# A nanobody against acylphosphatase

The target is acylphosphatase from Thermoanaerobacterium sp. RBIITD.

Target sequence: MMCVLAIININGIVKIEKKMCIRKGCIPTMKKMVHLKLTGYVQGVGLRYSVYRMACNLNITGYAKNLYDGSVEIVAEGDEENIKELIYYIKNGLRWAQVDNVEEKWEDYKGEYSNFDIR

Starting nanobody, numbered sequentially along the chain: QVQLVESGGGVVQPGRSLRLSCAASGSISRLISSGWYRQAPGKQRELVASIWIAVGITNYADSVKGRFTISRDNSKNTMYLQMNSLKPEDTAVYYCYAVYMRYASGPKFPEEKYWGQGTQVTVSS

This is the structural model for those sequences.
């Protein structure tokens, strides 16, 4: 796997866009935002902390919040591929949680979050 | 396509050690998780050990914790399971698996899960 950085000059500000190349092609890393609603045995089991840890390692910003109906709300901003990996981890990588359903609402990236919070 | 090939199985006495290897080849993409399952005769397949690459977290079945260690050689696309202090209860076919993220757009998760053919481990006196 080869990571190729693209340098983009906008308004005198140099931006580095990380591209990830796999064998025969490079695809641009697109920033996205997703709202997730998790249902099941998802509160009081360390889920929000596990999500926080993965998000930090994937450079995802946003938050994870317990809702009064027993569900967990997650807002995630970052590279689309990294958000997809986070969602896979939520469904398959959590030892103590039972995630019965994940509702996904994908939106355009807005850059609203500077870190990932547990709320 | 990815091919996984296990090796290192065999017949050993209780208390001895074995090291299993799982070598990946083919159209390698972004690895997100890898690990080992085992299946004893008449029993359901169970997770033995896993590693989640981005966070560096390893998980182990309670029955093997402290005795088995999963590790990976970053340069060779090879995963290992070091199995120490083997017991007759560890007798099973051991399967490695790996989950890769494809860079294909679509409405569903672009992940692919691959399995090795299995390697027999037999622990008997």

All structures and binding outcomes described here are computed predictions, not laboratory measurements.

## CDR1 and its neighbouring loops

With the starting nanobody as the reference, the first variant combines I32L, A54I and I57V. Binder I32 rests against target E85 and Y88, binder A54 grazes target M54, N57, L58 and E85, and binder I57 lies against target R53. The variant ranks about level with the reference, which stays in place. L32 keeps the same partners, the larger I54 settles onto target M54, N57 and L58, and the shorter V57 only brushes target R53 and Y89. A gain at one position may offset a loss at another.

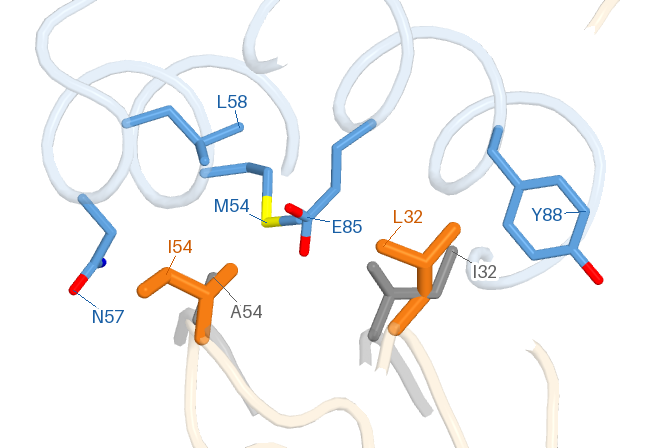
Binder mutations A54I and I32L beside target M54, N57, L58, E85 and Y88, with old side chains in gray, new ones in orange and target residues in blue. The close-ups each come from a single predicted structure, whose polar contacts are dashed; the discussion ignores those that don't recur across predictions.

The next variant carries I28D, R30K and Y103L. Binder I28 skims target R23, while binder R30 touches target M20, hydrogen-bonds to N82 and forms a salt bridge with E85. In CDR3, Y103 contacts target M20, I22, I27 and E81. Predicted binding is essentially unchanged, and the mutations are dropped. D28 has no stable partner, K30 keeps only the salt bridge, and L103 just reaches target I27. The nanobody shifts, bringing its V55 onto target R53 and its F109 off target K84 and Y88. The lost contacts appear dispensable or compensated.

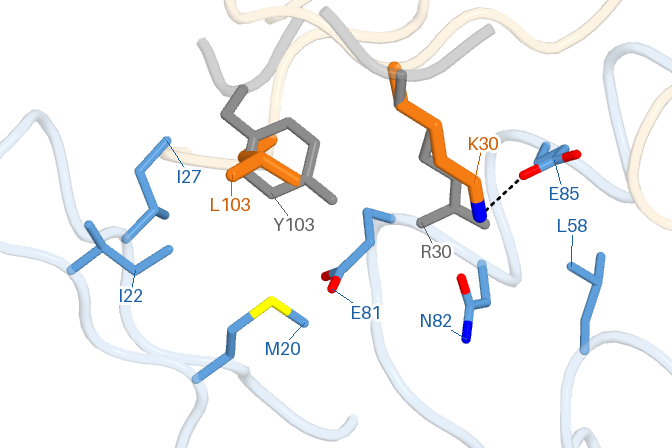
Binder mutations R30K and Y103L with target M20, I22, I27, L58, E81, N82 and E85.

## The middle of CDR3 and the edge of CDR1

A104Y replaces a CDR3 alanine that lightly touches target K84. The ranking hardly moves, so the reference stands. The tyrosine finds no lasting partner, which may be why its added surface brings no benefit. In a shifted pose, binder V55 gains target R53 and binder F109 leaves target Y88.

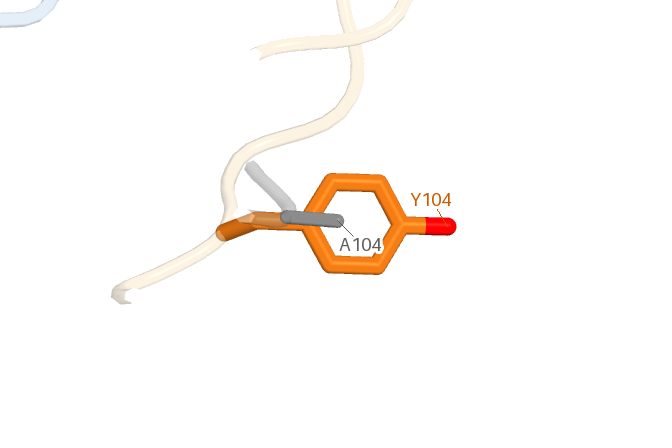
Binder mutation A104Y, with the old binder overlaid on the new pose and no target residue near enough to draw.

Y103T removes the binder ring that lies against target M20, I22, I27 and E81. This variant is predicted to bind about as tightly as the reference and is not kept. Threonine merely grazes target E81, and binder F109 loses target K84 and Y88. Despite its broad contact, the tyrosine seems to contribute little in this setting.

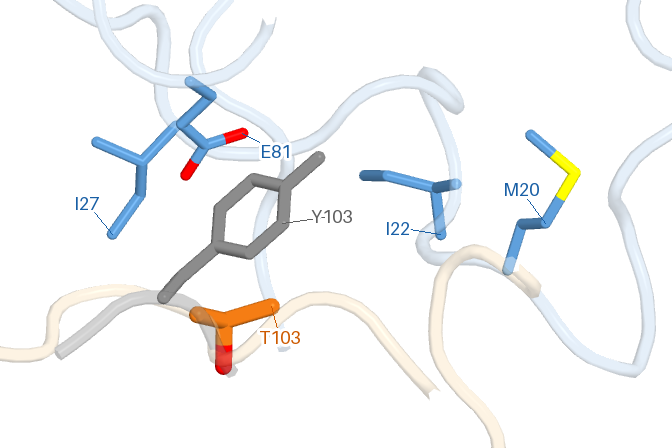
Binder mutation Y103T with target M20, I22, I27 and E81.

In CDR1, S27F changes a serine that has no consistent contact with the target. The variant ranks alongside the reference, and serine stays. Phenylalanine also fails to engage the target, suggesting that a hydrophobic ring has nothing to bury against here. Elsewhere, binder F109 parts from target Y88.

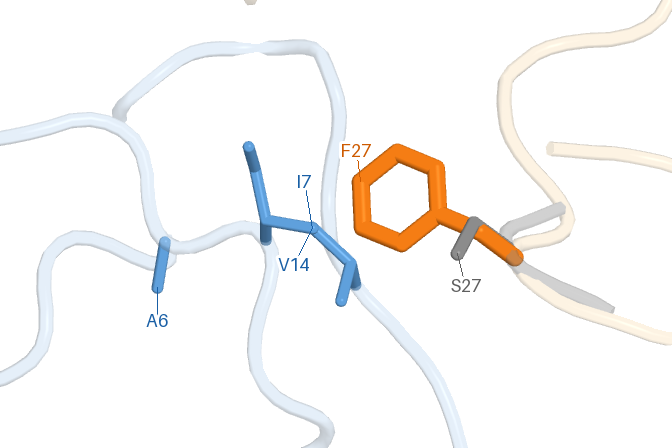
Binder mutation S27F, with the old binder overlaid on the new pose and target A6, I7 and V14 drawn.

## CDR3 along the target helix

P110V replaces a CDR3 proline that sits against target K84. The variant is predicted to bind more tightly and becomes the reference. Valine itself makes no stable contact, but the pose changes: binder V55 meets target R53, binder Y103 meets target P28, and binder F109 gains target E81 while leaving Y88. Proline restricts the backbone, so removing it plausibly lets the loop seat its other residues better.

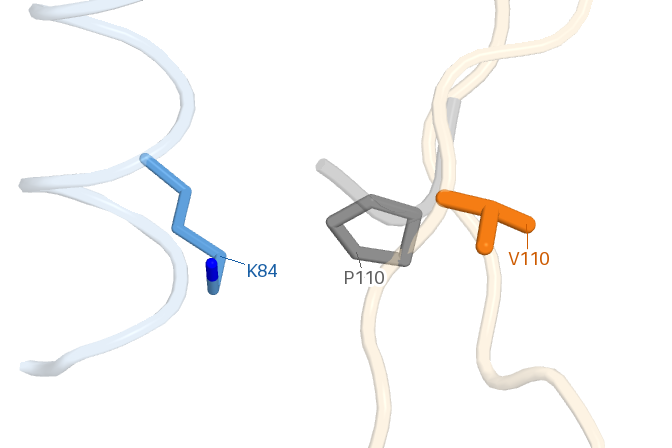
Binder mutation P110V with target K84.

F109Y adds a hydroxyl to the binder ring that now lies against target E80, E81 and K84. It ranks lower, and phenylalanine is retained. The tyrosine keeps both glutamates but loses K84. The ring probably rests on the hydrocarbon portions of these charged side chains, where a hydroxyl may be hard to accommodate.

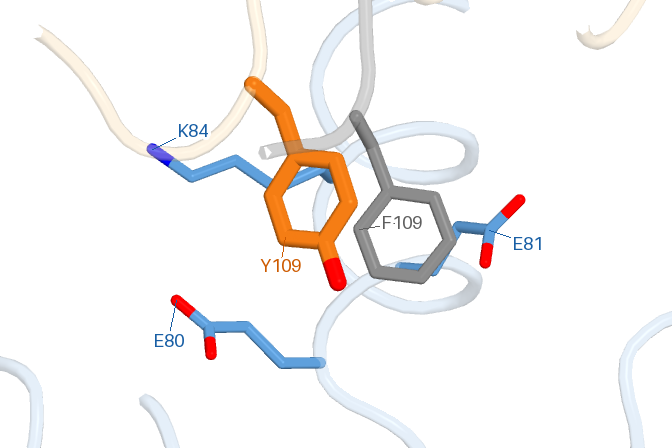
Binder mutation F109Y with target E80, E81 and K84.

## Contacts across the three loops

V55R, M101I and Y103L are made together. Binder V55 touches target R53 and M54, binder M101 lies along target E81, K84 and E85, and binder Y103 meets target I27 and P28. The variant ranks far lower and is discarded. It cannot be placed reliably on the target, so its contacts are unknown. An arginine beside target R53 could be repelled, and a branched isoleucine could fit less well than flexible methionine, but neither mutation is tested alone.

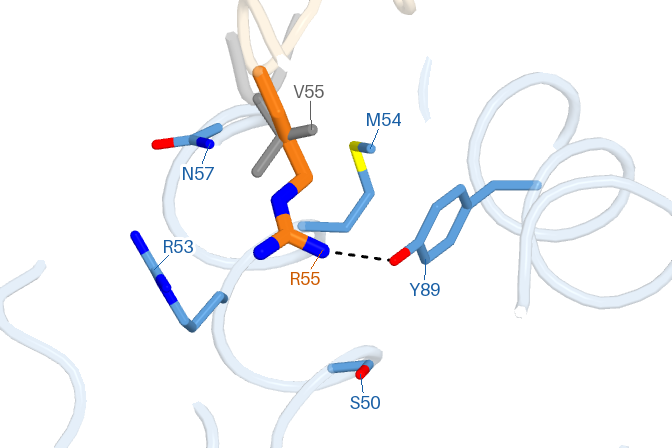
Binder mutation V55R with target S50, R53, M54, N57 and Y89.

Another variant combines I28N, I57E and K108R. Binder I28 and K108 have no steady partners in the reference, while binder I57 leans on target R53. Tighter binding is predicted, and all three mutations join P110V in the new reference. N28 touches target K24, and E57 forms a salt bridge with target R53 and a hydrogen bond to Y89. R108 pairs with target E80 and hydrogen-bonds to the backbone of P28, while binder W52 gains target M54. Matching charges at two separate sites is a likely explanation, although the credit cannot be divided among the mutations.

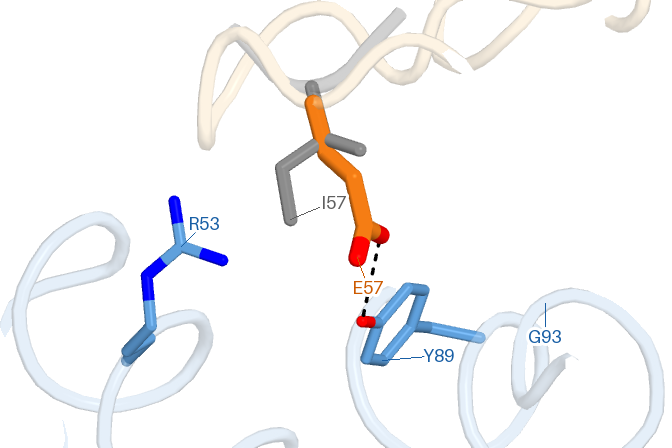
Binder mutation I57E with target R53, Y89 and G93.

## Around target Y88

The mutations S29R, L31V and E111W alter two CDR1 residues without stable target contacts and a CDR3 glutamate that rests on target Y88. This combination is predicted to bind more weakly and is set aside. R29 and V31 remain unengaged, while W111 spreads over target K84, E85 and Y88. Binder W52 loses target M54, and binder F109 loses target I27. The bulky tryptophan may disturb packing elsewhere, or the CDR1 changes may alter their own loop.

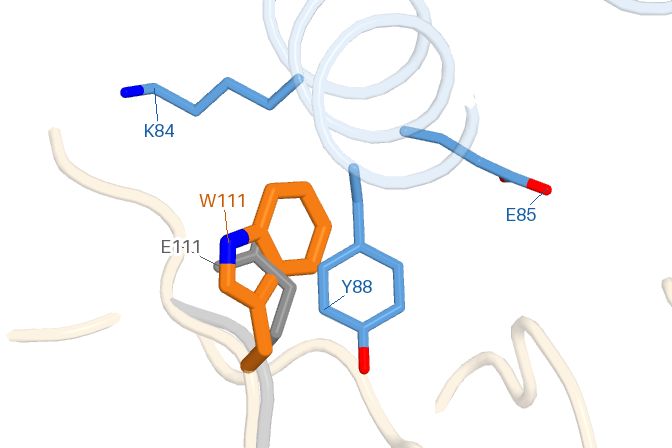
Binder mutation E111W with target K84, E85 and Y88.

W52T, Y103T and E111V come next. In CDR2, W52 contacts target M54, Y88, Y89, N92 and G93; binder Y103 touches target I27, and binder E111 touches target Y88. The variant ranks far below the reference and is not carried forward. T52 retains only target Y89, T103 hydrogen-bonds to target E81, and V111 stays on target Y88. As the pose shifts, binder R108 loses its salt bridge, and binder V55 and F109 lose target R53 and I27, respectively. Removal of the broad tryptophan ring is a plausible cause, though this variant does not isolate it.

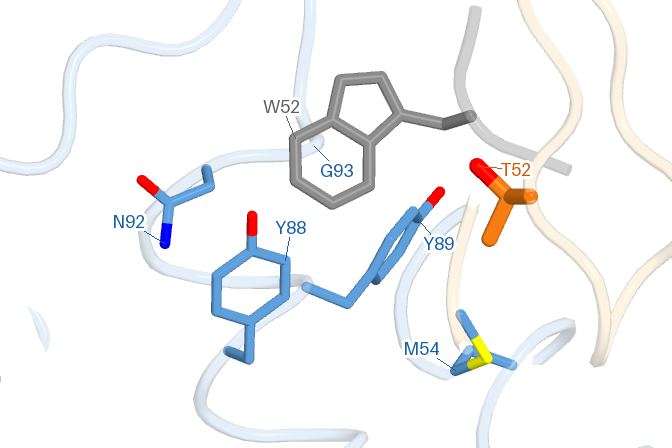
Binder mutation W52T with target M54, Y88, Y89, N92 and G93.

F109Y is now made in the current reference, where the binder phenylalanine contacts target I27, E80 and E81. Predicted binding is much weaker, so the reference holds. The tyrosine leaves that patch for target Y88, and the nanobody moves. Binder M101 trades target K84 for Y88, and binder Y103 hydrogen-bonds to the backbone of target E81. Binder E57 loses its salt bridge, binder W52 loses target M54, and binder R30 approaches the like-charged target R23. Both tests of this mutation suggest that the phenylalanine's site accepts a hydroxyl poorly.

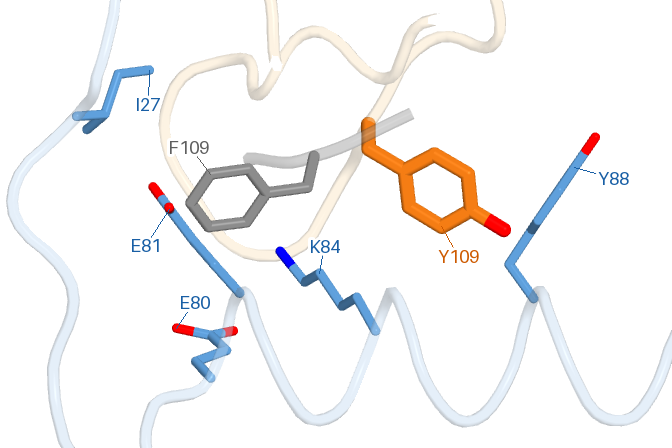
Binder mutation F109Y with target I27, E80, E81, K84 and Y88.

E111I changes only the binder glutamate lying against target Y88. It ranks higher and becomes the reference. Isoleucine touches the same residue, so no new partner explains the gain. A moderately sized nonpolar side chain may suit the aromatic ring better than a carboxylate, which is costly to shield from water. The earlier valine and tryptophan at this position came with other mutations, so their own effects remain unknown.

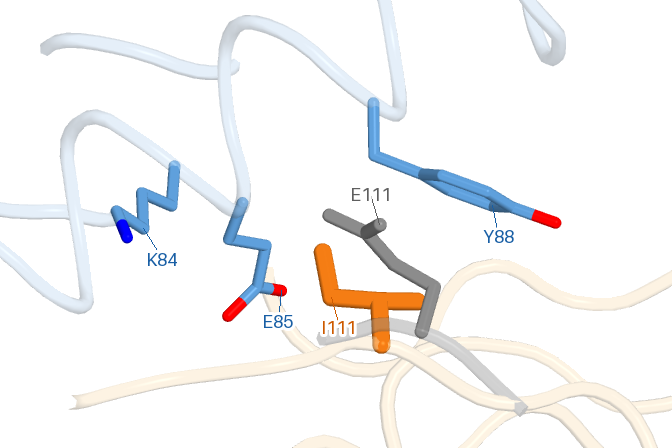
Binder mutation E111I with target K84, E85 and Y88.

W52V replaces the binder tryptophan, which now covers target Y88, Y89, N92 and G93. The variant is predicted to bind far more weakly, and tryptophan is kept. Valine reaches only Y89, and binder V55 and E57 both lose their hold on target R53. Binder A54 moves from target L58 to M54, binder I32 gains target Y88, and binder R30 forms a salt bridge with target E81, but these do not compensate. Together with the threonine variant, this suggests that a small side chain cannot span the surface the tryptophan covers.

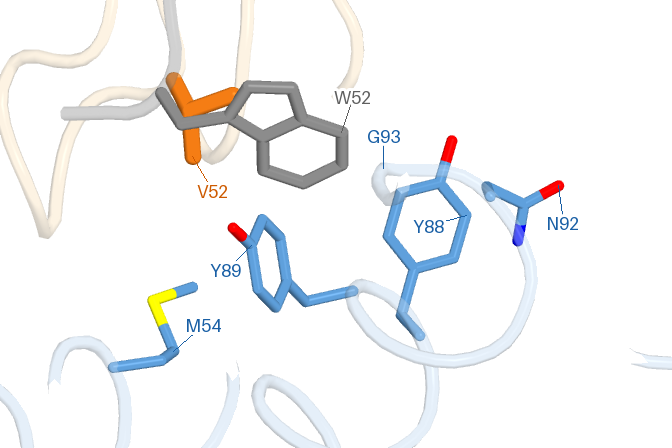
Binder mutation W52V with target M54, Y88, Y89, N92 and G93.

## Polar contacts and the rim of the interface

In the variant R30T, A54N and R108Q, each loop receives one mutation. Binder R30 bonds with target N82 and E85, binder A54 touches target L58, and binder R108 engages target E80 and the P28 backbone. The variant ranks much lower and is rejected. No dependable binding arrangement emerges. Removing two salt bridges while placing a polar amide beside a leucine could account for this, but the individual effects cannot be separated.

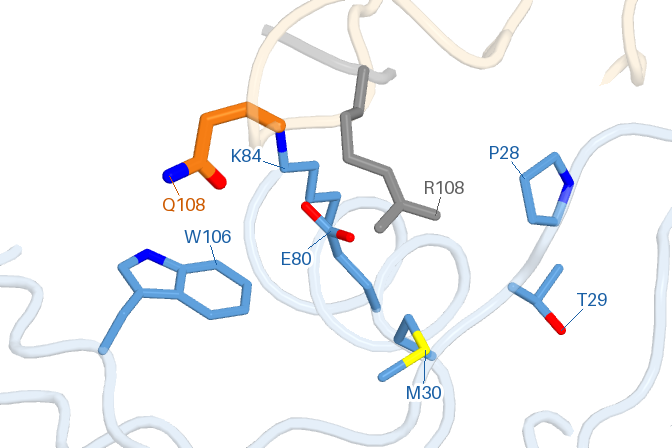
Binder mutation R108Q, with the variant overlaid on the earlier design's pose and target P28, T29, M30, E80, K84 and W106 drawn.

S27N exchanges the CDR1 serine, still without a regular target partner, for asparagine. Predicted binding stays about the same, and the reference is unchanged. Like phenylalanine before it, asparagine makes no lasting contact, consistent with a position outside the working interface.

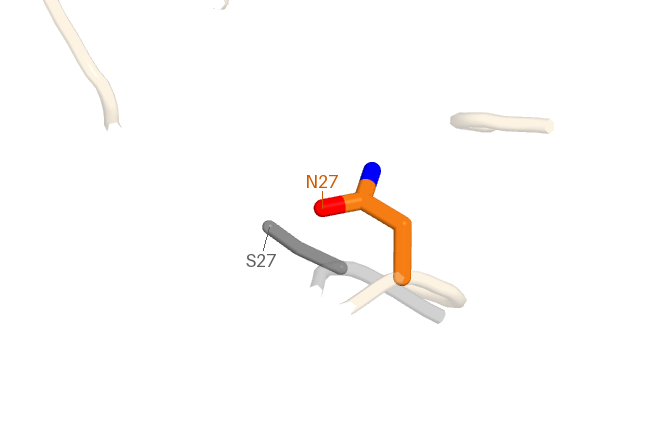
Binder mutation S27N, with no target residue near enough to draw.

## The interface as a whole

The best design carries I28N, I57E, K108R, P110V and E111I. It ranks far higher than the starting nanobody, and its interface is predicted with confidence.

Final sequence: QVQLVESGGGVVQPGRSLRLSCAASGSNSRLISSGWYRQAPGKQRELVASIWIAVGETNYADSVKGRFTISRDNSKNTMYLQMNSLKPEDTAVYYCYAVYMRYASGPRFVIEKYWGQGTQVTVSS

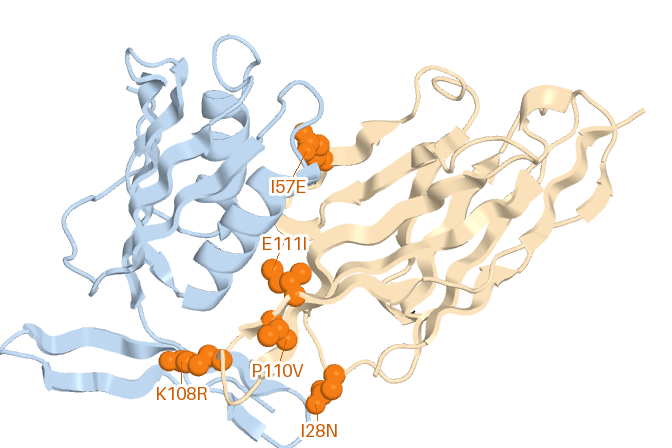
The final complex, with the target in pale blue, the binder in pale orange and side chains that differ from the start as orange spheres.

The predictions favor nonpolar packing along the target helix that runs from E80 to G93. The clearest evidence, from single mutations in the binder, supports tryptophan at 52 over target Y88, Y89, N92 and G93, phenylalanine at 109 against target I27, E80 and E81, and isoleucine at 111 on target Y88. Valine is preferred to proline at binder position 110, apparently for its effect on the loop.

Around this packing, the predictions favor complementary charges: binder E57 with target R53, binder R108 with target E80, and a positive residue at binder position 30 with target E85. These preferences rest on combined mutations and are less certain, as is the case for retaining binder A54, V55 and M101. The binder changes to avoid are a small side chain at 52, tyrosine at 109 and, more tentatively, a positive charge facing target R53 or neutral replacements for the salt-bridging arginines. Added bulk at binder positions 27 and 104 brings no predicted benefit.